Reviewing nanobody edits against a bacterial 4Fe-4S Mo/W bis-MGD-type domain-containing protein

The nanobody covers a patch near the C-terminal end of the target, a bacterial 4Fe-4S Mo/W bis-MGD-type domain-containing protein (the sequence may be just one domain). The patch consists of a short strand, valine- and proline-rich loops, and a helix glutamate. All structures and binding outcomes here come from computer prediction, not from measurement.

Target sequence: MEKRDLTCIGCPLGCQITVTMENGEVTDVKGNTCPRGDKYAREEVTNPTRVVTSIVKVEGGNLAAVSVKTKDVIPKGKIFDILDEIKPVVVKAPVKIGDVIVPNVAGTGVDVIATKNIQAV

Starting nanobody: DVQLQESGGGLVQAGGSLRLSCAASGSISSLNFMGWWRQAPGKEREFVARINKNGKTNLADSVKGRFTISIDSAENTLALQMNRLKPEDTAVYYCFAIEGRQYWGQGTQVTVSS

Here is the predicted structure of the unmutated complex.
Amino acid sequence: MEKRDLTCIGCPLGCQITVTMENGEVTDVKGNTCPRGDKYAREEVTNPTRVVTSIVKVEGGNLAAVSVKTKDVIPKGKIFDILDEIKPVVVKAPVKIGDVIVPNVAGTGVDVIATKNIQAV
Amino acid sequence: DVQLQESGGGLVQAGGSLRLSCAASGSISSLNFMGWWRQAPGKEREFVARINKNGKTNLADSVKGRFTISIDSAENTLALQMNRLKPEDTAVYYCFAIEGRQYWGQGTQVTVSS
């Protein structure tokens, strides 16, 4: 039997949640005040996911960098792989919001997209 | 601007092989990525494969072990070698390139008969 303590990030209450596990399976969730806390806790201990944000260098733009994010959630264990794939990318202006900067980042099936427009100069 | 032209599509029996080519205008060594997407009738576009400027490749799980992506910098061409083709690989295959902007070819039809 293994217990993991979490703070829920799904609402302002910050519920303190205890997840009980046996043989890698969740057997109990306590401390949540809403269904989102239960779902979050079960997912966090078995298959935690995140949205990743970063910046990418821009050549020829009115700004030298553009903000980017993963279009959807990705497995938490892939965060460093995702950042490693973003790191060497240098884009040429112009950049439009939603432009795919890294397709299928780290094999996740999720694209990294631009979140800001950058005009060419 | 980059202009892309696909070739090599066609009809092939299940289990067969096909090689797609994509000719690019200008130097492709300066692009962040080149690759392939595909779209089957009535379905959303599906990522197939990409290659970055350092030669590192990334393939969709559905095609790993069967497809290989490569680039010939001297010929300014991108290739997709497709082996052990299945009927579910039937789609229009689009070459893409990413510099910041995306560039797309017109697509080439691949049909895999059972």

Residues are numbered sequentially along each chain, not by an antibody scheme. Edits always refer to the binder, and each candidate is made from, and compared with, the running best.

The first candidate is N58->S + E99->R + R101->Y. In CDR2, N58 hydrogen-bonds to target N104. In CDR3, E99 holds target K92 through a backbone hydrogen bond and a salt bridge, while R101 grazes target P94. Computed binding goes down. The model cannot place this candidate reliably. Arginine facing a lysine is a plausible cause, although the shorter serine may also lose its reach to N104.

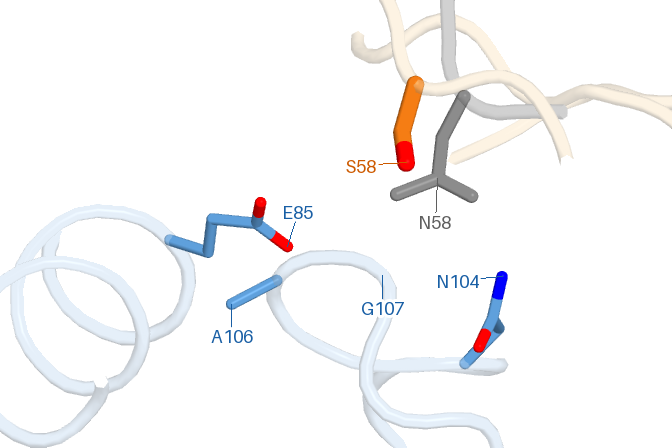
N58->S near target E85, N104, A106 and G107, with the old side chain gray, the new one orange and target residues blue. In every panel, a dashed line is a polar contact in that particular model; the discussion ignores those that don't recur across predictions.

Next comes R50->K + N52->D + N58->Q, all in CDR2. R50 forms a salt bridge with target E85 and hydrogen-bonds to the backbone of P103 and N104. Binder N52 has no steady partner, and N58 bonds to N104. The candidate is predicted to bind more tightly and becomes the running best. K50 preserves the arginine's contacts, D52 stays free of the target, and Q58 still bonds to N104, though no longer to its backbone. Lysine appears to supply the charge and hydrogen-bond donor this site needs, but the contacts do not explain the gain.

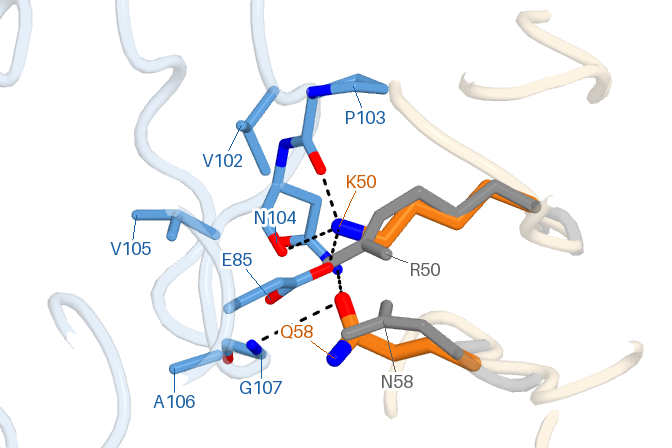
R50->K and N58->Q beside target E85, P103 and N104.

R101->T shortens a CDR3 side chain that only brushes target K92, P94 and D99. Computed binding stays about level, and the running best stands. Threonine still skims P94 and D99, which suggests that this edge position contributes little in this design.

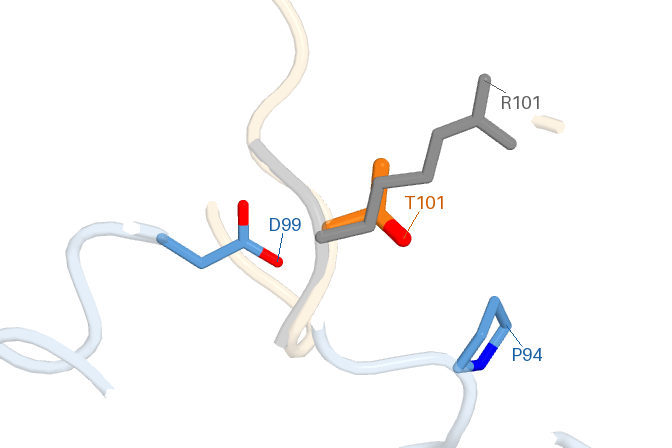
R101->T with target P94 and D99.

F33->M replaces the CDR1 ring that rests against target V89, V102 and P103. The predicted loss is large. No dependable pose emerges. Methionine is also hydrophobic, so the patch probably needs the broad, rigid face of phenylalanine as well as its nonpolar character.

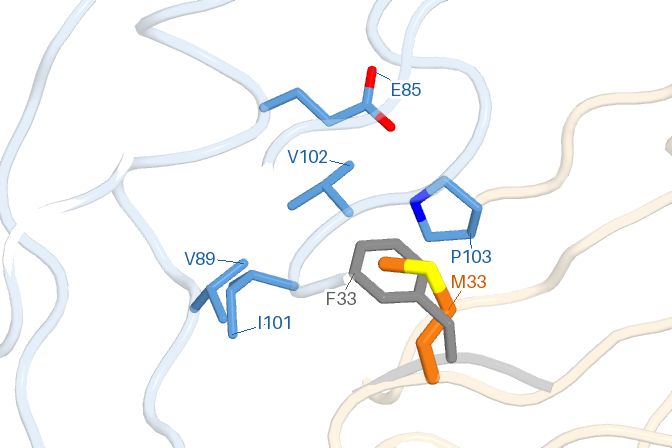
F33->M among target V89, V102 and P103.

N32->K + F33->A + F96->Y alters the same ring and two other contact residues. N32 in CDR1 lies against target V89 and bonds to the backbone of V90, while F96 in CDR3 sits on target P103. This candidate is far less likely to bind, by the model. Its position on the target is uncertain. Cutting the ring to a methyl group would leave the hydrophobic patch uncovered, though the other edits may share the blame.

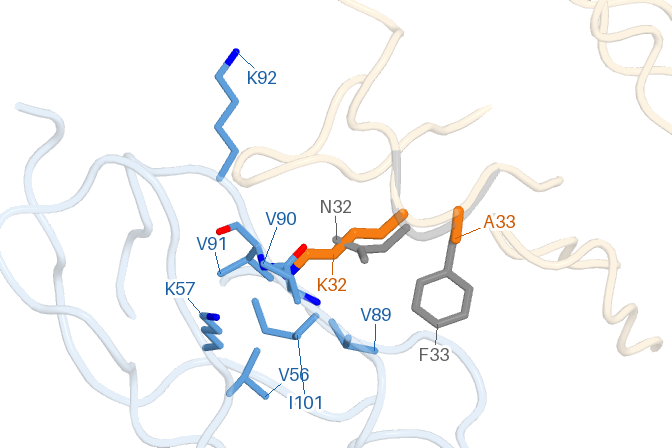
F33->A and N32->K near target V89, V90 and V91, with the variant laid onto the earlier design's pose.

In F33->R + K53->T + E99->S, the edits remove the ring on the hydrophobic patch, a CDR2 lysine in faint contact with target P88, and the glutamate paired with target K92. Computed binding falls steeply. The model finds no convincing arrangement. A charge against valines and proline is probably costly, and serine cannot form the salt bridge.

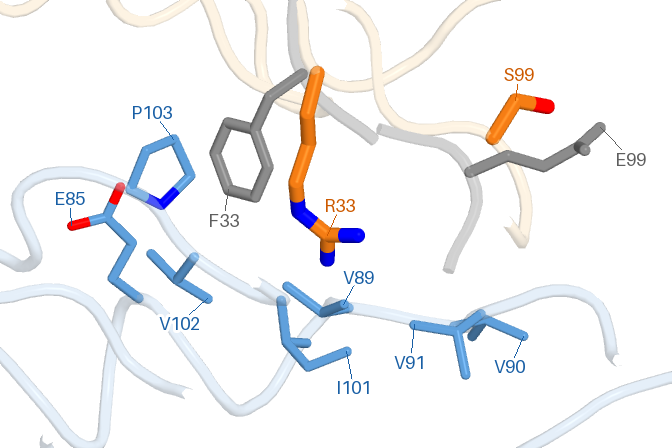
F33->R and E99->S near target V89, V91 and P103, overlaid on the earlier design's pose.

F33->K changes only the residue covering target V89, V102 and P103. It is predicted to diminish binding sharply. The complex again has no trustworthy pose. Lysine's flexible chain seems a poor substitute for the ring, and its charged tip would be expensive to bury.

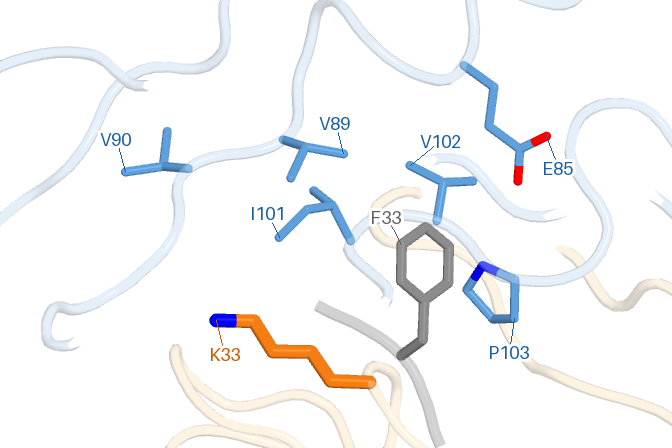
F33->K near target V89, V102 and P103, shown on the earlier design's pose.

Q58->N restores the starting residue where glutamine hydrogen-bonds to target N104. The model sees essentially no change in binding, so Q58 stays. Asparagine now makes only light contact with target E85, N104 and G107. The hydrogen bond therefore looks dispensable, and the earlier CDR2 gain more likely came from K50, D52 or both.

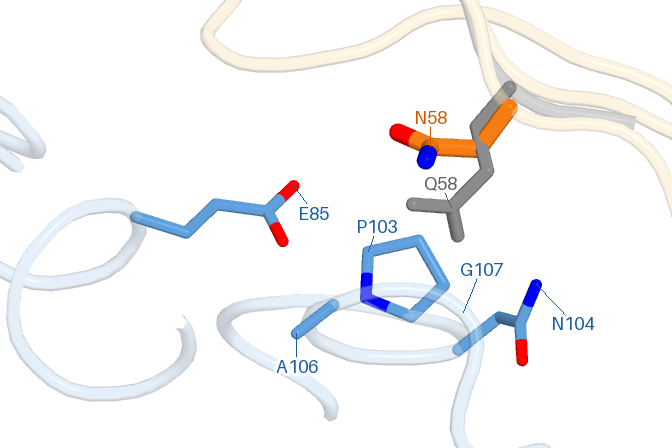
Q58->N beside target E85, N104 and G107.

The next candidate is N32->L + K53->F + G100->E. N32 bonds to the backbone of target V90, and K53 grazes target P88. G100 in CDR3 lies loosely along target V91, K92 and D99 to I101. The result is a heavy predicted loss. No pose is well supported. Glycine may leave room that a glutamate cannot fit, especially near the acidic target D99, but the edits cannot be separated.

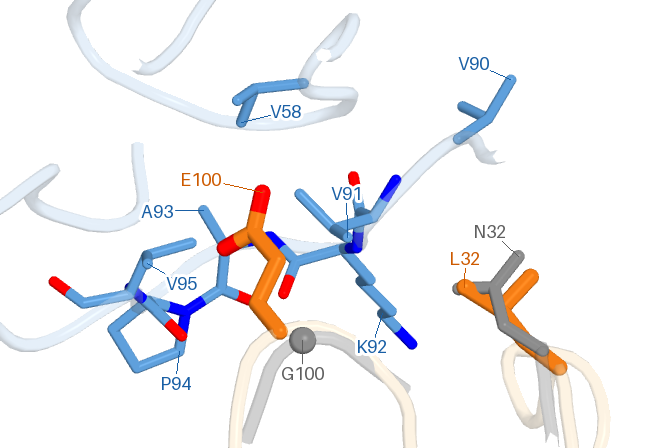
G100->E and N32->L near target V90, V91, K92 and P94, superimposed on the earlier design's pose.

K53->R + F96->Y + E99->F changes the residues that meet target P88, P103 and K92, respectively. This candidate is predicted to bind more weakly. R53 brushes target V90 and Y96 still rests on P103, but F99 hardly reaches K92, losing both the salt bridge and the backbone hydrogen bond. That loosened hold on the strand is the likeliest explanation.

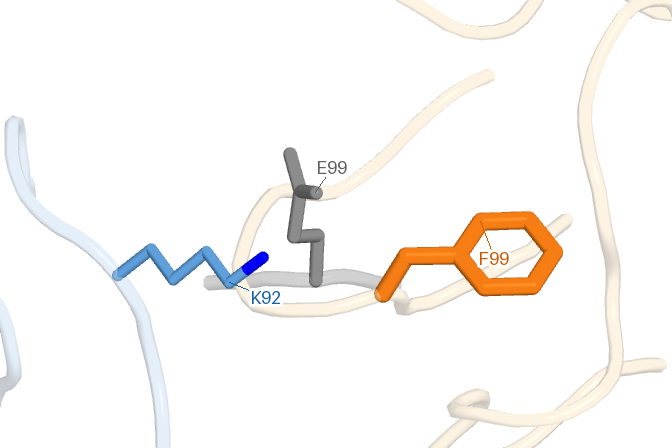
E99->F with target K92.

N32->Y + F33->Y + I98->R edits the CDR1 pair on target V89, together with a CDR3 isoleucine that lies against target V100 and P103. Computed binding goes down by a wide margin. The placement becomes unreliable. These edits add bulk, a hydroxyl and a charge to a largely nonpolar contact, and any of them could disrupt it.

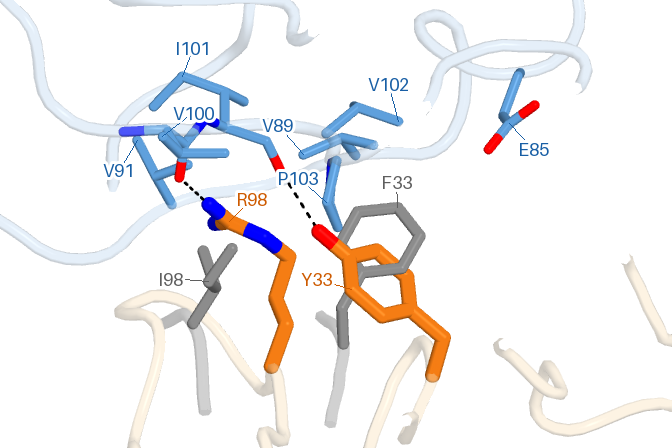
F33->Y and I98->R among target V89, V100, V102 and P103.

N32->A trims away the amide of the residue that contacts target V89 and bonds to the backbone of V90. It is predicted to boost binding, and A32 joins the running best. Alanine only skims target V89 to V91. Elsewhere, binder K50 loses its bond to the N104 backbone and binder E99 loses its salt bridge. These lost contacts do not account for a gain, though a small residue may let CDR1 settle more easily beside the strand.

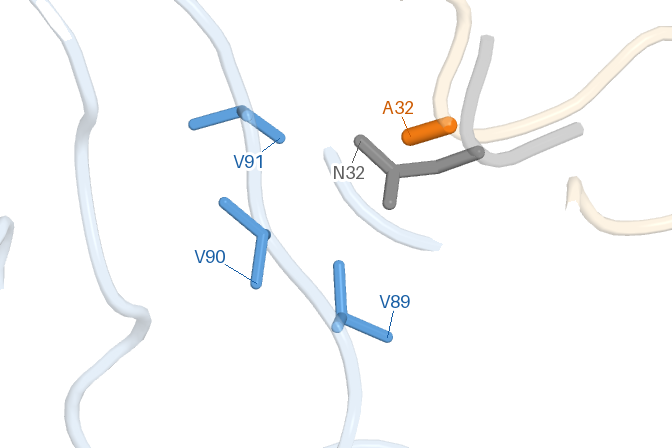
N32->A alongside target V89, V90 and V91.

Q58->R + I98->V + E99->D replaces the glutamine bonded to target N104 and shortens two CDR3 residues, I98 on target V100 and P103 and E99 along target K92. The model rates this candidate much less likely to bind. It yields no credible pose. The shorter side chains may weaken the grip of CDR3, and the effect of the arginine is unresolved.

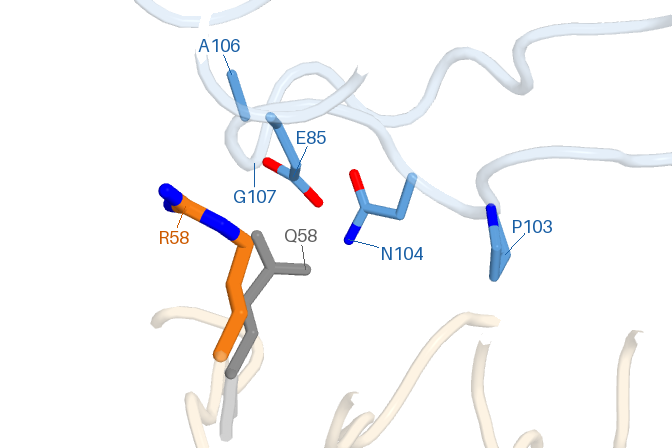
Q58->R near target E85, N104 and G107.

E99->D then appears alone, shortening the residue that lies against target K92 and shares a backbone hydrogen bond with it. Computed binding drops sharply. Aspartate still touches K92, but the backbone bond is gone, even as binder K50 regains its bond to the N104 backbone. Keeping the negative charge is evidently not enough here, and the lost backbone pairing may be what matters.

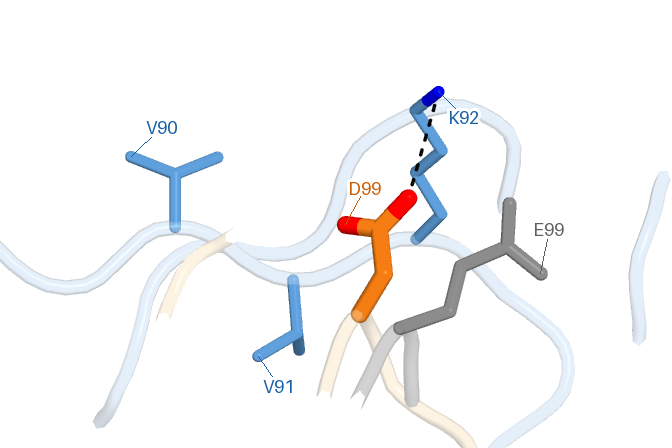
E99->D beside target V90, V91 and K92.

A32->W + K50->L + E99->Q changes the alanine beside target V89 to V91, the lysine paired with target E85, and the glutamate on target K92. The candidate is predicted to bind far more weakly. The model settles on no clear pose. Leucine can neither pair with E85 nor donate a side-chain hydrogen bond to the P103 backbone, and tryptophan may crowd the strand.

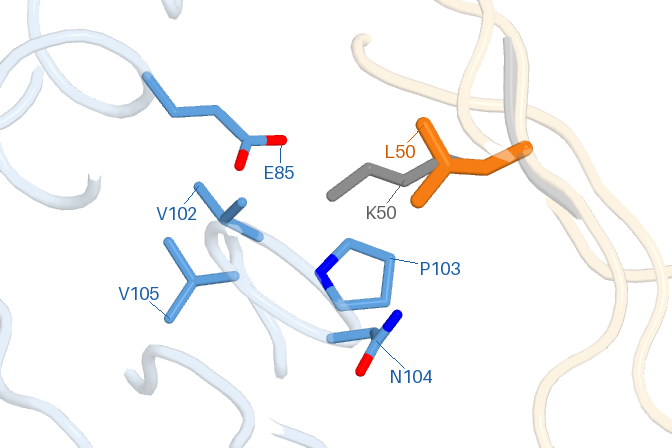
K50->L near target E85, P103 and N104, placed on the earlier design's pose.

Next is S30->D + I98->L + R101->G. S30 in CDR1 grazes target K92, and I98 covers target V100 and P103. In the running best, R101 now forms a salt bridge with target D99 while sitting near the like-charged target K96. A large predicted loss follows. The binding geometry is left uncertain. Leucine's different branching may fit poorly, and glycine removes the salt bridge and could make CDR3 floppier.

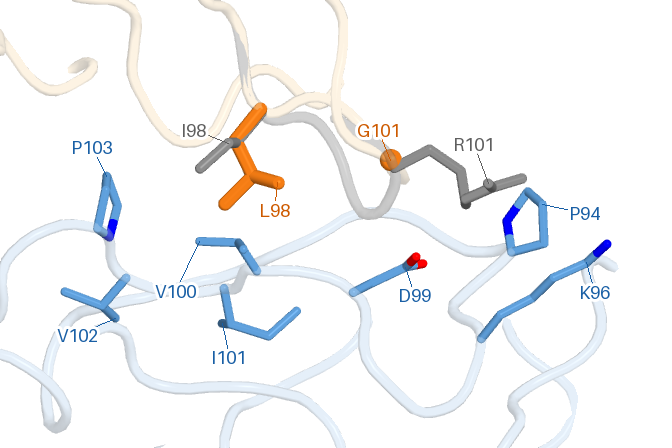
I98->L and R101->G near target K96, D99, V100 and P103, mapped onto the earlier design's pose.

L31->F + F96->M + E99->D combines a CDR1 position that has no steady target contact with the ring on target P103 and the glutamate on target K92. Computed binding goes up, and all three edits enter the running best. F31 still has no steady partner, M96 lies on P103, and binder D99 keeps the backbone bond to K92. Binder framework residue W37 now reaches P103 too, and K50 regains its bond to the N104 backbone, while Q58 loses its hydrogen bond. Since E99->D alone gave a large predicted loss, L31->F, F96->M or both seem to compensate. The flexible methionine may allow a closer fit around the proline.

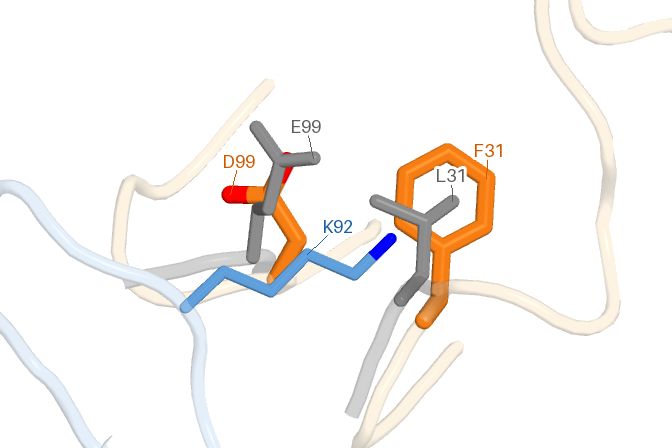
E99->D and L31->F, with target K92.

F33->D + D99->Y + Q102->D replaces the ring on the hydrophobic patch, the aspartate paired with the backbone of target K92, and a CDR3 glutamine resting on target V100. Together they are predicted to diminish binding greatly. No reliable complex results. Two new carboxylates would face nonpolar surface, a likely penalty whatever the tyrosine does.

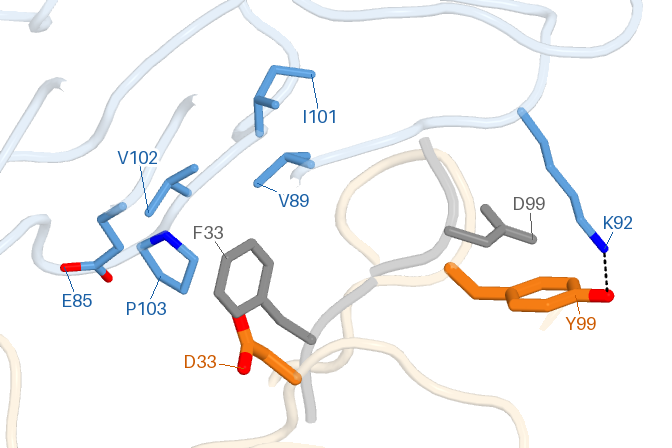
F33->D and D99->Y near target V89, K92, V102 and P103.

The best design overall carries L31->F + N32->A + R50->K + N52->D + N58->Q + F96->M + E99->D. It is predicted to bind far more tightly than the starting nanobody, and its interface is modelled with confidence.

Final nanobody: DVQLQESGGGLVQAGGSLRLSCAASGSISSFAFMGWWRQAPGKEREFVAKIDKNGKTQLADSVKGRFTISIDSAENTLALQMNRLKPEDTAVYYCMAIDGRQYWGQGTQVTVSS

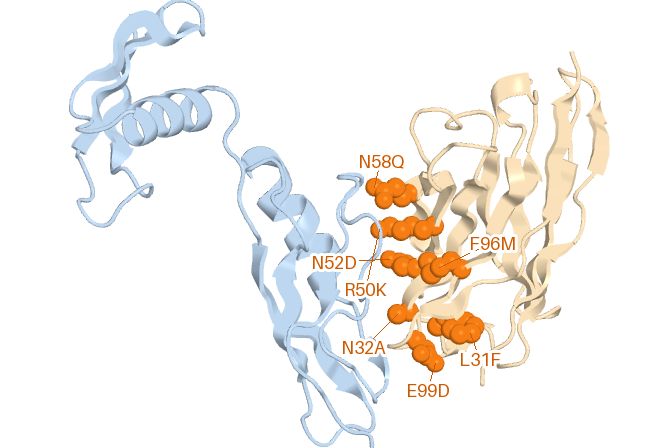
The whole final complex, with the target pale blue, the binder pale orange and the side chains that differ from the start as orange spheres.

Against this target, the predictions favor nonpolar cover for P103 and the nearby valines. Binder F33 is the clearest requirement, since every candidate replacing it shows a large predicted loss, including the lone edits to methionine and lysine. Binder W37, M96 and I98 complete the cover of P103, while F47 rests on target N104 and Q102 on target V100. Isoleucine is the safest choice at binder position 98, although it was only ever changed alongside other edits.

Around that core, the predictions favor a positive side chain at binder position 50, able to reach target E85 and the backbone of P103 and N104. They also favor a backbone hydrogen bond from binder position 99 to target K92. The final design has no salt bridge there, and aspartate is favored only together with F31 and M96. A small alanine suits binder position 32, while positions 58 and 101 tolerate the modest single edits tried. The things to avoid are charge on the hydrophobic patch, loss of the F33 ring, and edits that pull CDR3 off the target strand.